# Fitting a minibinder to a ClbS/DfsB four-helix bundle protein

An arginine reaches out from a strand of the target, bringing positive charge to a site lined with tyrosines and small polar side chains. The target is a ClbS/DfsB family four-helix bundle protein from Candidatus Saccharibacteria, and its partner is a 94-residue minibinder. Every structure and binding outcome here is a computer prediction, with nothing measured in the lab.

Target sequence: MPIPAHKSALQHAIRHECAALWPLLEAAAPWADELVLPGQIKGTMMNPHQLASYLLGWATTVLEWGSEYHQTHMVPTIITTGYGAVAQKFYMQYADIAYGAVLTKLDEAVAAIDQLIEQTSEDDLYRVVWYRTKTSGREYTMARIIELNTVAPLRNAHGRLRKAMEEREDEHATKRSFA

Starting binder: DFFFDARDGGYSLDPSSEEFERFLESYVRDELANLDVEGASAAEIADYIIDELAYDLERNASEDDGPFSEALLEAIFRIMSRIVRRLVARFLRR

Here is the predicted structure of the unmutated complex.
């Protein structure tokens, strides 16, 4: 994938990562509450239901930031809580919703982010700074903040889930080899 | 000891650790496998990767969540940046 440098490239990057991940999310459905993979906090574990909830939580957060920006014409406050605490919040927020319903909500949220980008001007996306680091003074545009909270976590989830599914397959092959 | 999970369990904020360097090597390798780098220099690609890591570092080590001083975070950022630039230059030659 090219480095996203304009509106349609960002939309394409999100769509690409979602399309790569989606078959794995669907294949995980029979084990959504049972398949174990490394969690978002070092030393913890999660299941596919929690992974999907984590992704939905970030997608919803991006939509809330975008809505706030458009309604107030002011840059929103980006979440400052550590990723581990945020992950636990998102797991709990969707714990009582069935896995299939979480996936439906995630699909709807990703489509809504595509519309958010479509309805936002190129200037707002690429010339307005949403976050500036204290230590290095690095500036992050609205588009970069969207990318870091959509493309990056979708790609990370794809890698985690693929590895977990491969390990499950390797365990079955090993058991068959010993039989 | 405060880690965030970027791929397979996060990374150590101790920049002298073997864990920190192994994390950066894996991260850079995976990023380069996913990027179409046509028309970009090694320095530009390294800066793109460094910007992503700097965002994650700052977010996880913010005053609200972390015990780290501004000076310590700046030192970690400098070491991380040096390692990433070396890795990108090395990997793109191959």

Each design adds mutations to the baseline, the best binder so far, and is compared with it. Mutated residues always belong to the binder.

## 1. What comes of aspartate in place of Glu63 and asparagine in place of Phe77?

Glu63, in a loop, has no steady target contact, while Phe77 on helix 3 rests against target Ser136 and Arg138. Predicted affinity rises, and this design becomes the baseline.

The binder shifts, with Asn77 keeping the contact to target Ser136 and Asp63 grazing target Thr80 and Thr81. A small amide may suit this polar patch, though either mutation could be responsible.

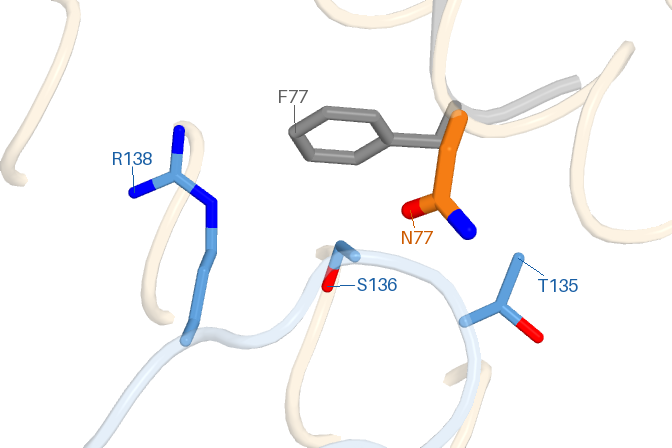
Asparagine (orange) in place of Phe77 (gray), with target Thr135, Ser136 and Arg138 in blue. Only one of the repeated predictions is pictured each time, with dashes for its possible hydrogen bonds; a bond that most other predictions lack is treated as absent in the text.

## 2. What about asparagine in place of both Asp1 and Asp56, and arginine in place of Glu31?

Asp1 forms a salt bridge with target Arg160, Glu31 brushes target Arg155, and Asp56 touches and hydrogen-bonds to target Tyr83. The design outperforms the baseline in silico, so all three mutations carry forward.

Asn1 bonds backbone to backbone with target Gln40, Asn56 keeps the hydrogen bond, and Arg31 lies against target Arg155 despite their like charges. Binder Ala6 gains a backbone bond to target Lys42. Better seating of the binder's opening loop may contribute.

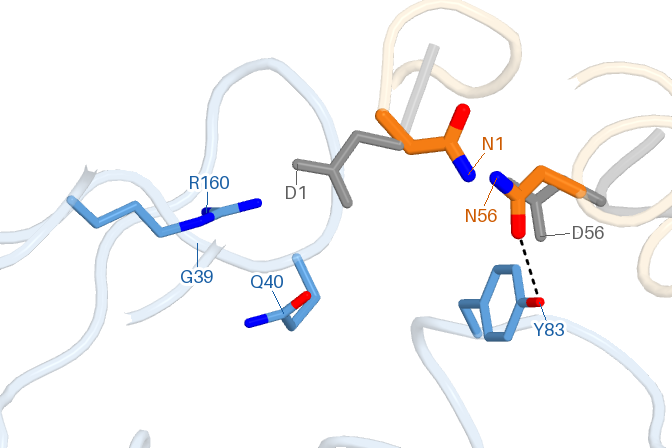
Asparagine in place of Asp1 and Asp56, with target Gln40, Tyr83 and Arg160.

## 3. How do phenylalanine in place of Asp47 and lysine in place of Asn77 fare?

Asp47 on helix 2 pairs with target Arg138, and Asn77 touches target Ser136. Predicted affinity falls sharply.

In a shifted pose, Phe47 leans on that arginine and Lys77 hydrogen-bonds to target Thr135. Trading a salt bridge for a neutral ring may be costly, as may adding positive charge nearby.

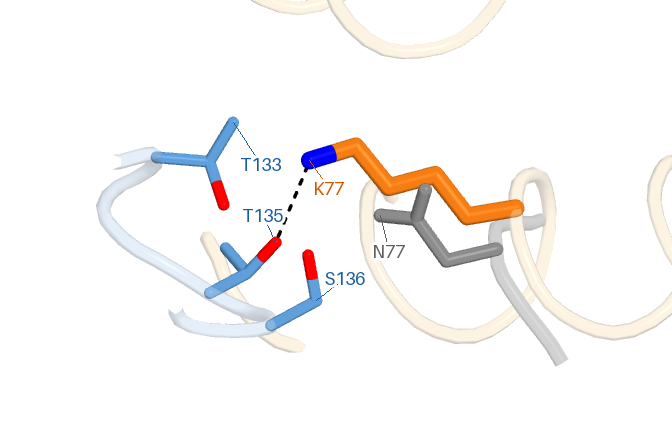
Lysine in place of Asn77, with target Thr133, Thr135 and Ser136.

## 4. What follows from methionine in place of Asn34, alanine in place of Ile45 and phenylalanine in place of Leu73?

Asn34 shares a backbone hydrogen bond with target Met1, Ile45 skims target Ile3, and Leu73 meets target Thr135. The combination is expected to hurt badly.

Met34 keeps the bond and reaches target Arg155, Phe73 retains the threonine contact, and Ala45 has no steady partner. Binder Ala6 and Glu19 lose their links to target Lys42, which may matter more than these modest local changes.

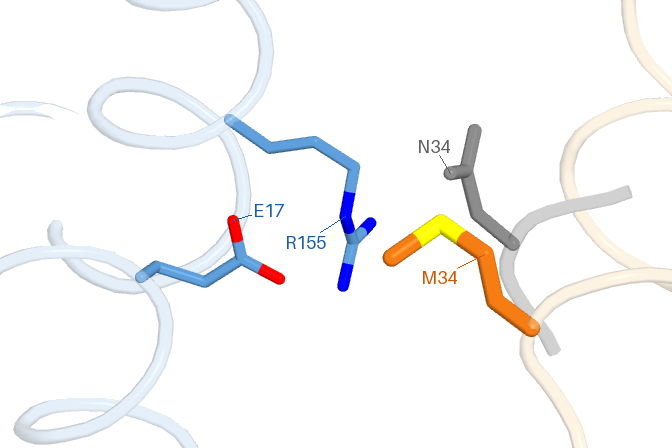
Methionine in place of Asn34, with target Glu17 and Arg155.

## 5. What happens with isoleucine in place of Asp36, histidine in place of Asn60 and tyrosine in place of Ser81?

Asp36 contacts target Met1 and Pro2, and Ser81 just reaches target Arg138. Asn60 nestles against target Gly82 and Tyr83, hydrogen-bonding to the latter's backbone. This design underperforms in silico.

Ile36 adds packing against target Met1 and Tyr81 stays peripheral. His60 still touches target Tyr83 but loses the hydrogen bond, a plausible cost.

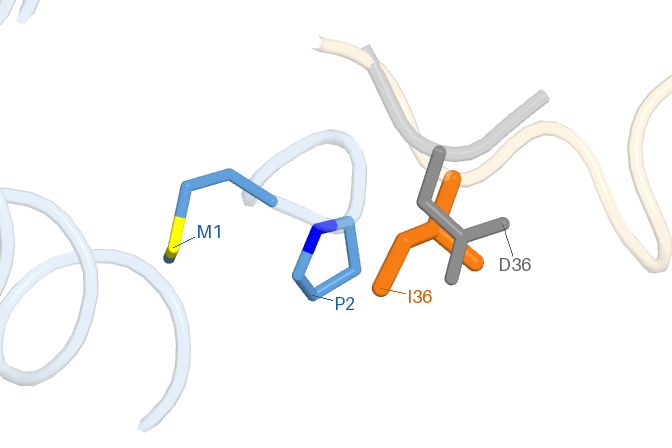
Isoleucine in place of Asp36, with target Met1 and Pro2.

## 6. What about glycine in place of Ala6, lysine in place of Glu52 and serine in place of Asn77?

Ala6 contacts target Ile41 and Lys42, and Asn77 meets target Ser136. Glu52 on helix 2 lies against target Leu148 and forms a salt bridge with target Arg155. Predicted affinity plunges.

No reliable pose emerges, so the new contacts are unknown. Reversing the charge opposite an arginine is a likely contributor.

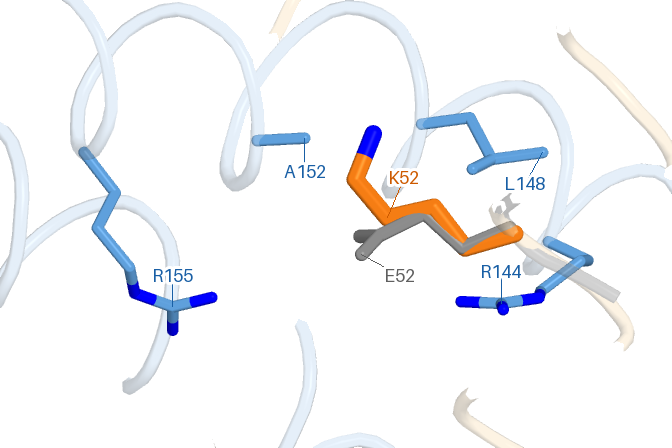
Lysine in place of Glu52, with target Arg144, Leu148 and Arg155.

## 7. How do serine in place of Phe4 and leucine in place of both Ala54 and Asn60 fare?

Phe4 and Asn60 bond to the target backbone at Lys42 and Tyr83 respectively, while Ala54 lightly touches target Thr133, Ser136, Arg138 and Tyr140. The design underperforms by a wide margin in silico.

Leu54 presses against target Arg138, but both hydrogen bonds vanish. Leucine's side chain cannot hydrogen-bond as asparagine's does, and the added packing apparently fails to compensate.

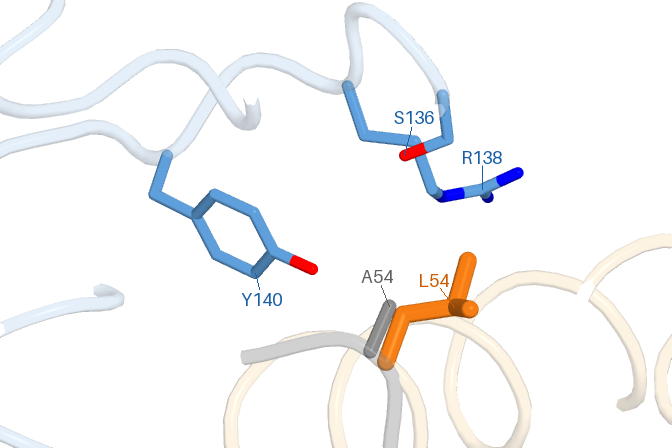
Leucine in place of Ala54, with target Ser136, Arg138 and Tyr140.

## 8. What comes of tryptophan in place of Arg31, tyrosine in place of Asn34 and phenylalanine in place of Tyr55?

Arg31 meets target Arg155, and Asn34 bonds to target Met1. Tyr55 sits among target Tyr131, Tyr140, Ile145 and Leu148, hydrogen-bonding to target Asn149. Predicted affinity is about unchanged, and the baseline stays.

Phe55 keeps the ring contacts without the asparagine bond. Trp31 and Tyr34 both rest on target Arg155, and Tyr34 adds a hydrogen bond to target Glu17. The hydroxyl of Tyr55 may be dispensable, unless these gains mask its loss.

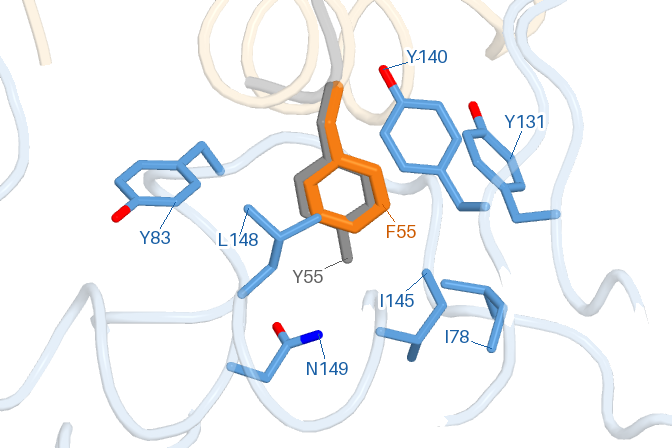
Phenylalanine in place of Tyr55, with target Tyr131, Tyr140, Ile145, Leu148 and Asn149.

## 9. What happens with tyrosine in place of Leu35, leucine in place of Asn60 and glutamine in place of Asp64?

Leu35 grazes target Met1 and Ile3, Asn60 holds target Gly82 and Tyr83, and Asp64 has no steady partner. These mutations are expected to hurt considerably.

Tyr35 makes only glancing contacts, while Leu60 and Gln64 make no lasting ones. Suspicion again falls on the missing amide at the end of the binder's run of helix 2 contacts.

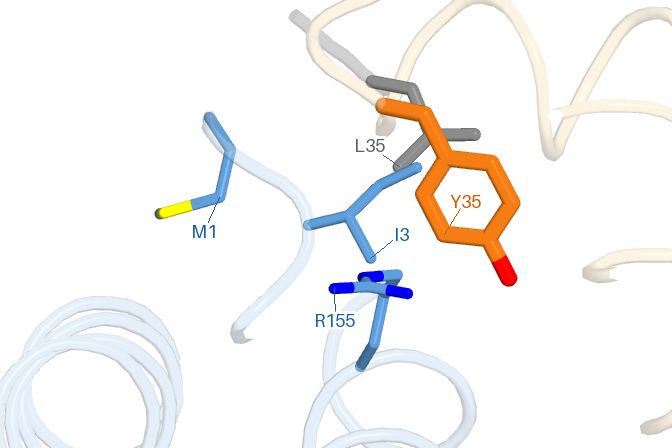
Tyrosine in place of Leu35, with target Met1, Ile3 and Arg155.

## 10. What about tyrosine in place of Arg7, aspartate in place of Glu19 and leucine in place of Asn77?

Arg7 sits near the like-charged target Lys42, Glu19 forms a salt bridge with that lysine, and Asn77 touches target Ser136. Predicted affinity falls.

The pose moves, leaving Tyr7 and Asp19 without steady partners and Leu77 against target Thr135. Aspartate may be too short for the salt bridge, offsetting any relief from repulsion.

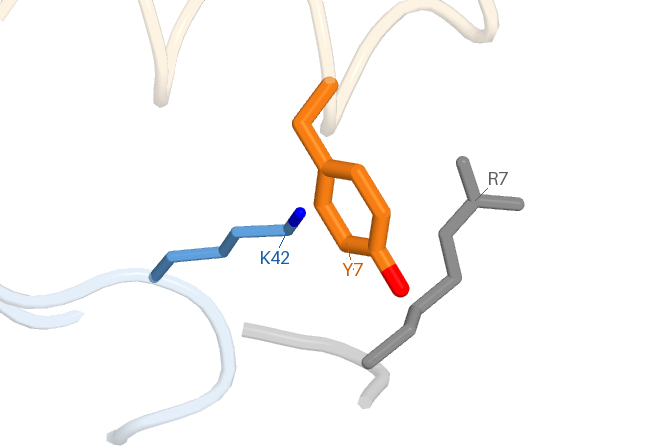
Tyrosine in place of Arg7 near target Lys42, with the old binder overlaid on the new pose.

## 11. What follows from alanine in place of Phe4, arginine in place of Glu52 and aspartate in place of Glu74?

Phe4 shares a backbone bond with target Lys42, Glu52 pairs with target Arg155, and Glu74 skims target Thr135. In silico, the design underperforms severely.

The binder cannot be placed with confidence. As in design 6, a positive residue replaces Glu52, which suggests repulsion without isolating it.

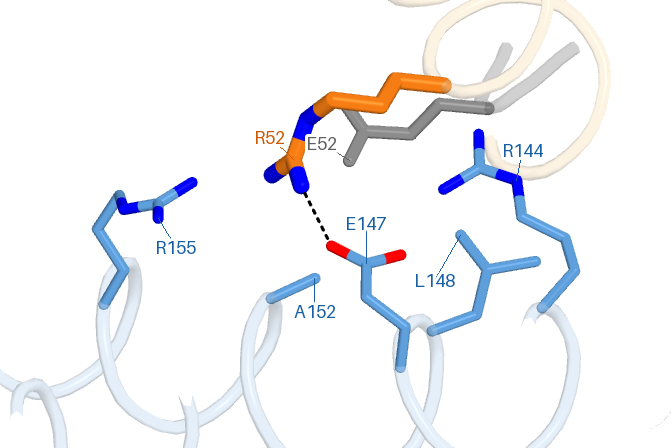
Arginine in place of Glu52, with target Arg144, Leu148 and Arg155.

## 12. How do lysine in place of Arg59 and phenylalanine in place of Asn77 fare?

Arg59 lies against target Trp58 and hydrogen-bonds to target Asn149, while Asn77 meets target Ser136. Predicted affinity drops steeply.

Lys59 turns to target Tyr83 and the backbone of target Ile79, and Phe77 regains its original contacts. Lysine lacks arginine's flat guanidinium group, which may suit the tryptophan, and restoring phenylalanine may undo the gain of design 1.

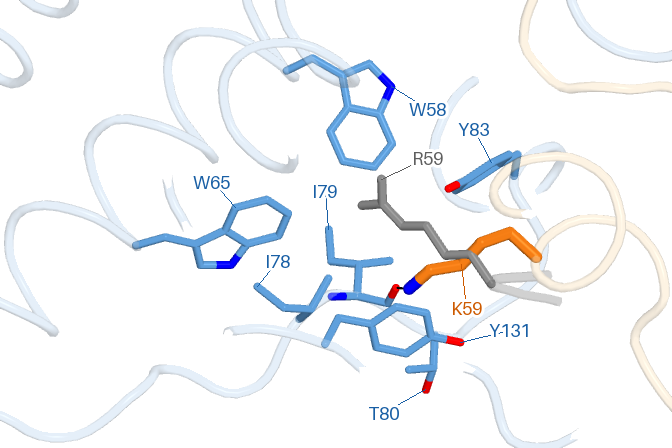
Lysine in place of Arg59, with target Trp58, Ile79 and Tyr83.

## 13. What comes of glutamate in place of Asp5, threonine in place of Asn60 and alanine in place of Arg93?

Asp5 touches target Lys42, Asn60 bonds to the backbone of target Tyr83, and Arg93 has no steady target contact. The set is expected to hurt.

Glu5 and Ala93 behave like their predecessors, but Thr60 disengages. Polarity alone seems insufficient there, and asparagine's reach may matter too.

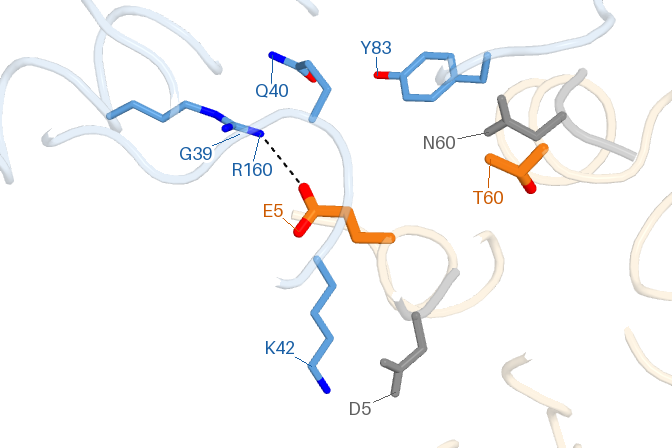
Glutamate in place of Asp5 and threonine in place of Asn60, with target Lys42 and Tyr83 and the old binder overlaid on the new pose.

## 14. What about glutamate in place of Tyr48 and glycine in place of Glu58?

Tyr48 lies against target Ile3, Arg144 and Glu147, hydrogen-bonding to the last two. Glu58 makes a web of hydrogen bonds with the target loop from Lys134 to Ser136. Predicted affinity falls a long way.

No trustworthy pose results. Losing either set of contacts could explain this, and glycine may also loosen helix 2.

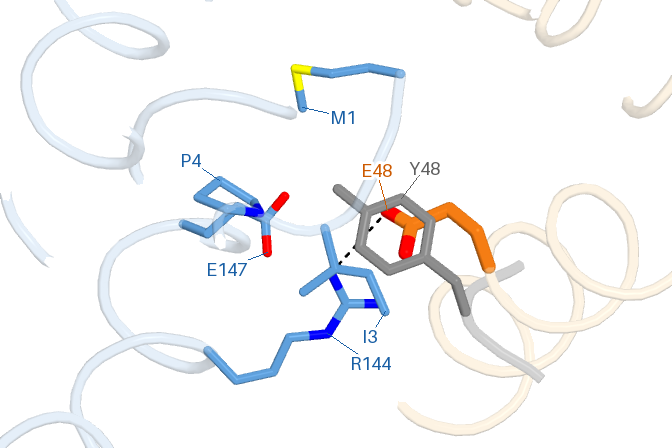
Glutamate in place of Tyr48, with target Ile3, Arg144 and Glu147.

## 15. What happens with histidine in place of Tyr55 and leucine in place of Glu74?

Tyr55 fills the hydrophobic patch around target Ile145, whereas Glu74 only brushes target Thr135. The design heavily underperforms in silico.

Its placement is uncertain. Since a design with Phe55 holds level, the smaller, more polar histidine is probably a poor match for this patch.

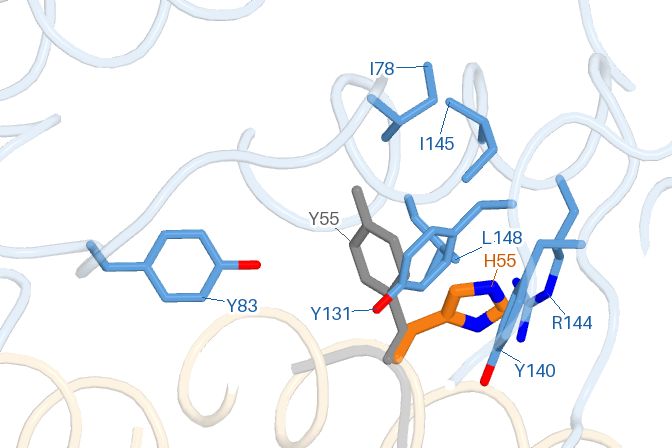
Histidine in place of Tyr55, overlaid on the earlier pose, with target Tyr131, Tyr140, Ile145 and Leu148.

## 16. How do lysine in place of Leu35 and arginine in place of Glu58 fare?

Leu35 grazes target Met1 and Ile3, and Glu58 grips the target loop around Thr135. The pair is expected to hurt greatly.

There is no dependable pose to inspect. The loop's backbone amides and hydroxyls probably favor a hydrogen-bond acceptor, whereas arginine's side chain is a bulky donor.

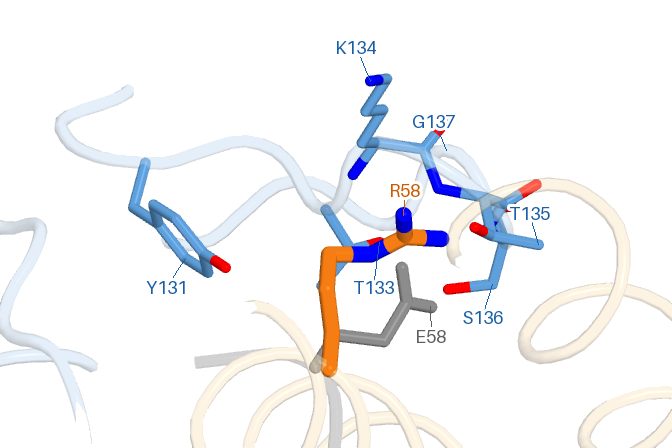
Arginine in place of Glu58, overlaid on the earlier pose, with target Lys134, Thr135 and Ser136.

## 17. What follows from isoleucine in place of Ala54 and lysine in place of Arg59?

Ala54 sits lightly against target Arg138 and its neighbors, while Arg59 engages target Trp58 and Asn149. Predicted affinity declines.

Ile54 leans on target Arg138, and Lys59 bonds to the backbone of target Ile78 while touching target Thr80, Tyr83 and Tyr131. These contacts may not replace those of Arg59, though extra bulk at binder position 54 could also cost something.

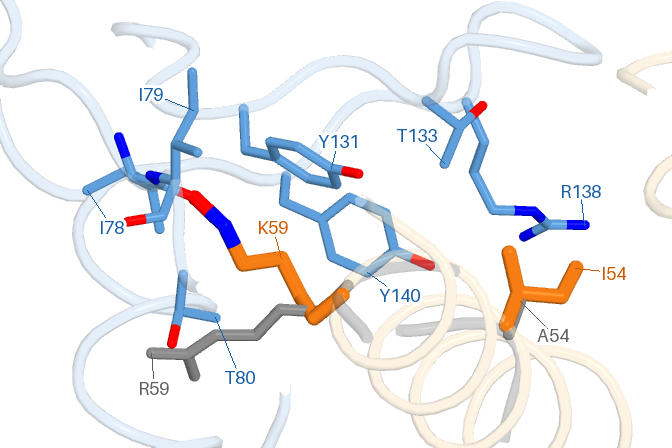
Lysine in place of Arg59 and isoleucine in place of Ala54, with target Ile78, Thr80, Tyr131 and Arg138.

## 18. What about glutamate in place of Asp36 and glycine in place of Glu52?

Asp36 contacts target Met1 and Pro2, and Glu52 engages target Leu148 and Arg155. The design underperforms in silico.

Glu36 loses the backbone bond to target Met1, and Gly52 loses the salt bridge. The setback is milder than in the designs with Lys52 or Arg52, hinting that removing this charge costs less than reversing it.

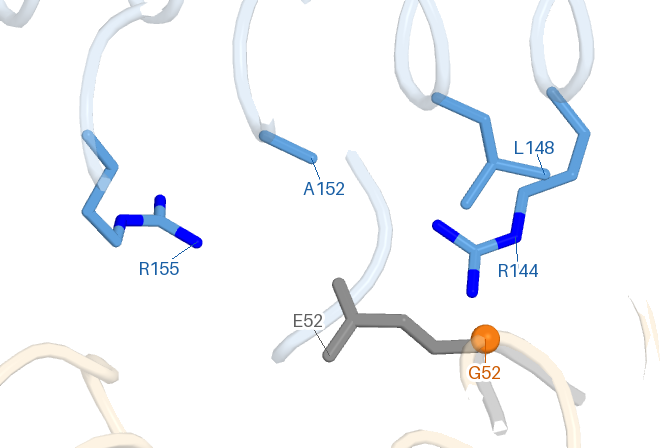
Glycine in place of Glu52, with target Arg144, Leu148 and Arg155.

## What this target wants from a binder

Design 2 is the best overall, with a confidently modelled interface and predicted binding far better than the start. It carries Asn1, Arg31, Asn56, Asp63 and Asn77.

Final binder: NFFFDARDGGYSLDPSSEEFERFLESYVRDRLANLDVEGASAAEIADYIIDELAYNLERNASDDDGPFSEALLEAINRIMSRIVRRLVARFLRR

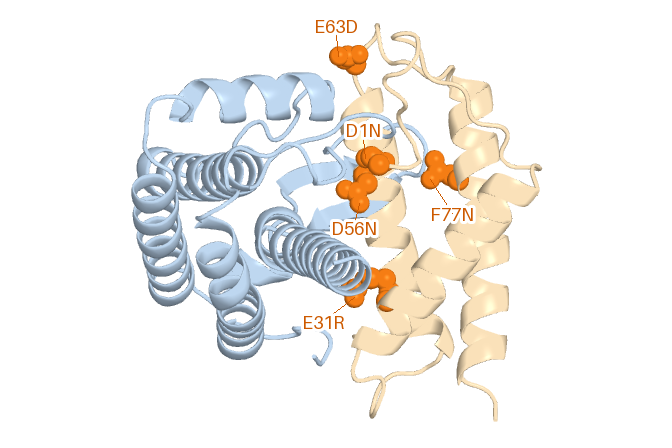
The final complex, with the target pale blue, the binder pale orange and side chains that differ from the start as orange spheres.

Because the mutations come in groups, each preference is an inference. The predictions favor an interface carried by binder helix 2, with tyrosine or phenylalanine at position 55 for the hydrophobic patch and tyrosine at 48 beside target Glu147. They favor acids at 47 and 51 for target Arg138, at 52 for target Arg155, and at 58 for the target loop around Thr135.

On the same helix, they favor a small Ala54, Arg59 against target Trp58, and Asn60 at the backbone of target Tyr83. At the edges, binder Asn77 appears to suit target Ser136, while binder Glu19 and the opening loop hold target Lys42.

The predictions argue against positive charge at binder positions 52 and 58, histidine at 55, lysine at 59, and giving up well-placed hydrogen bonds or salt bridges for extra hydrophobic bulk.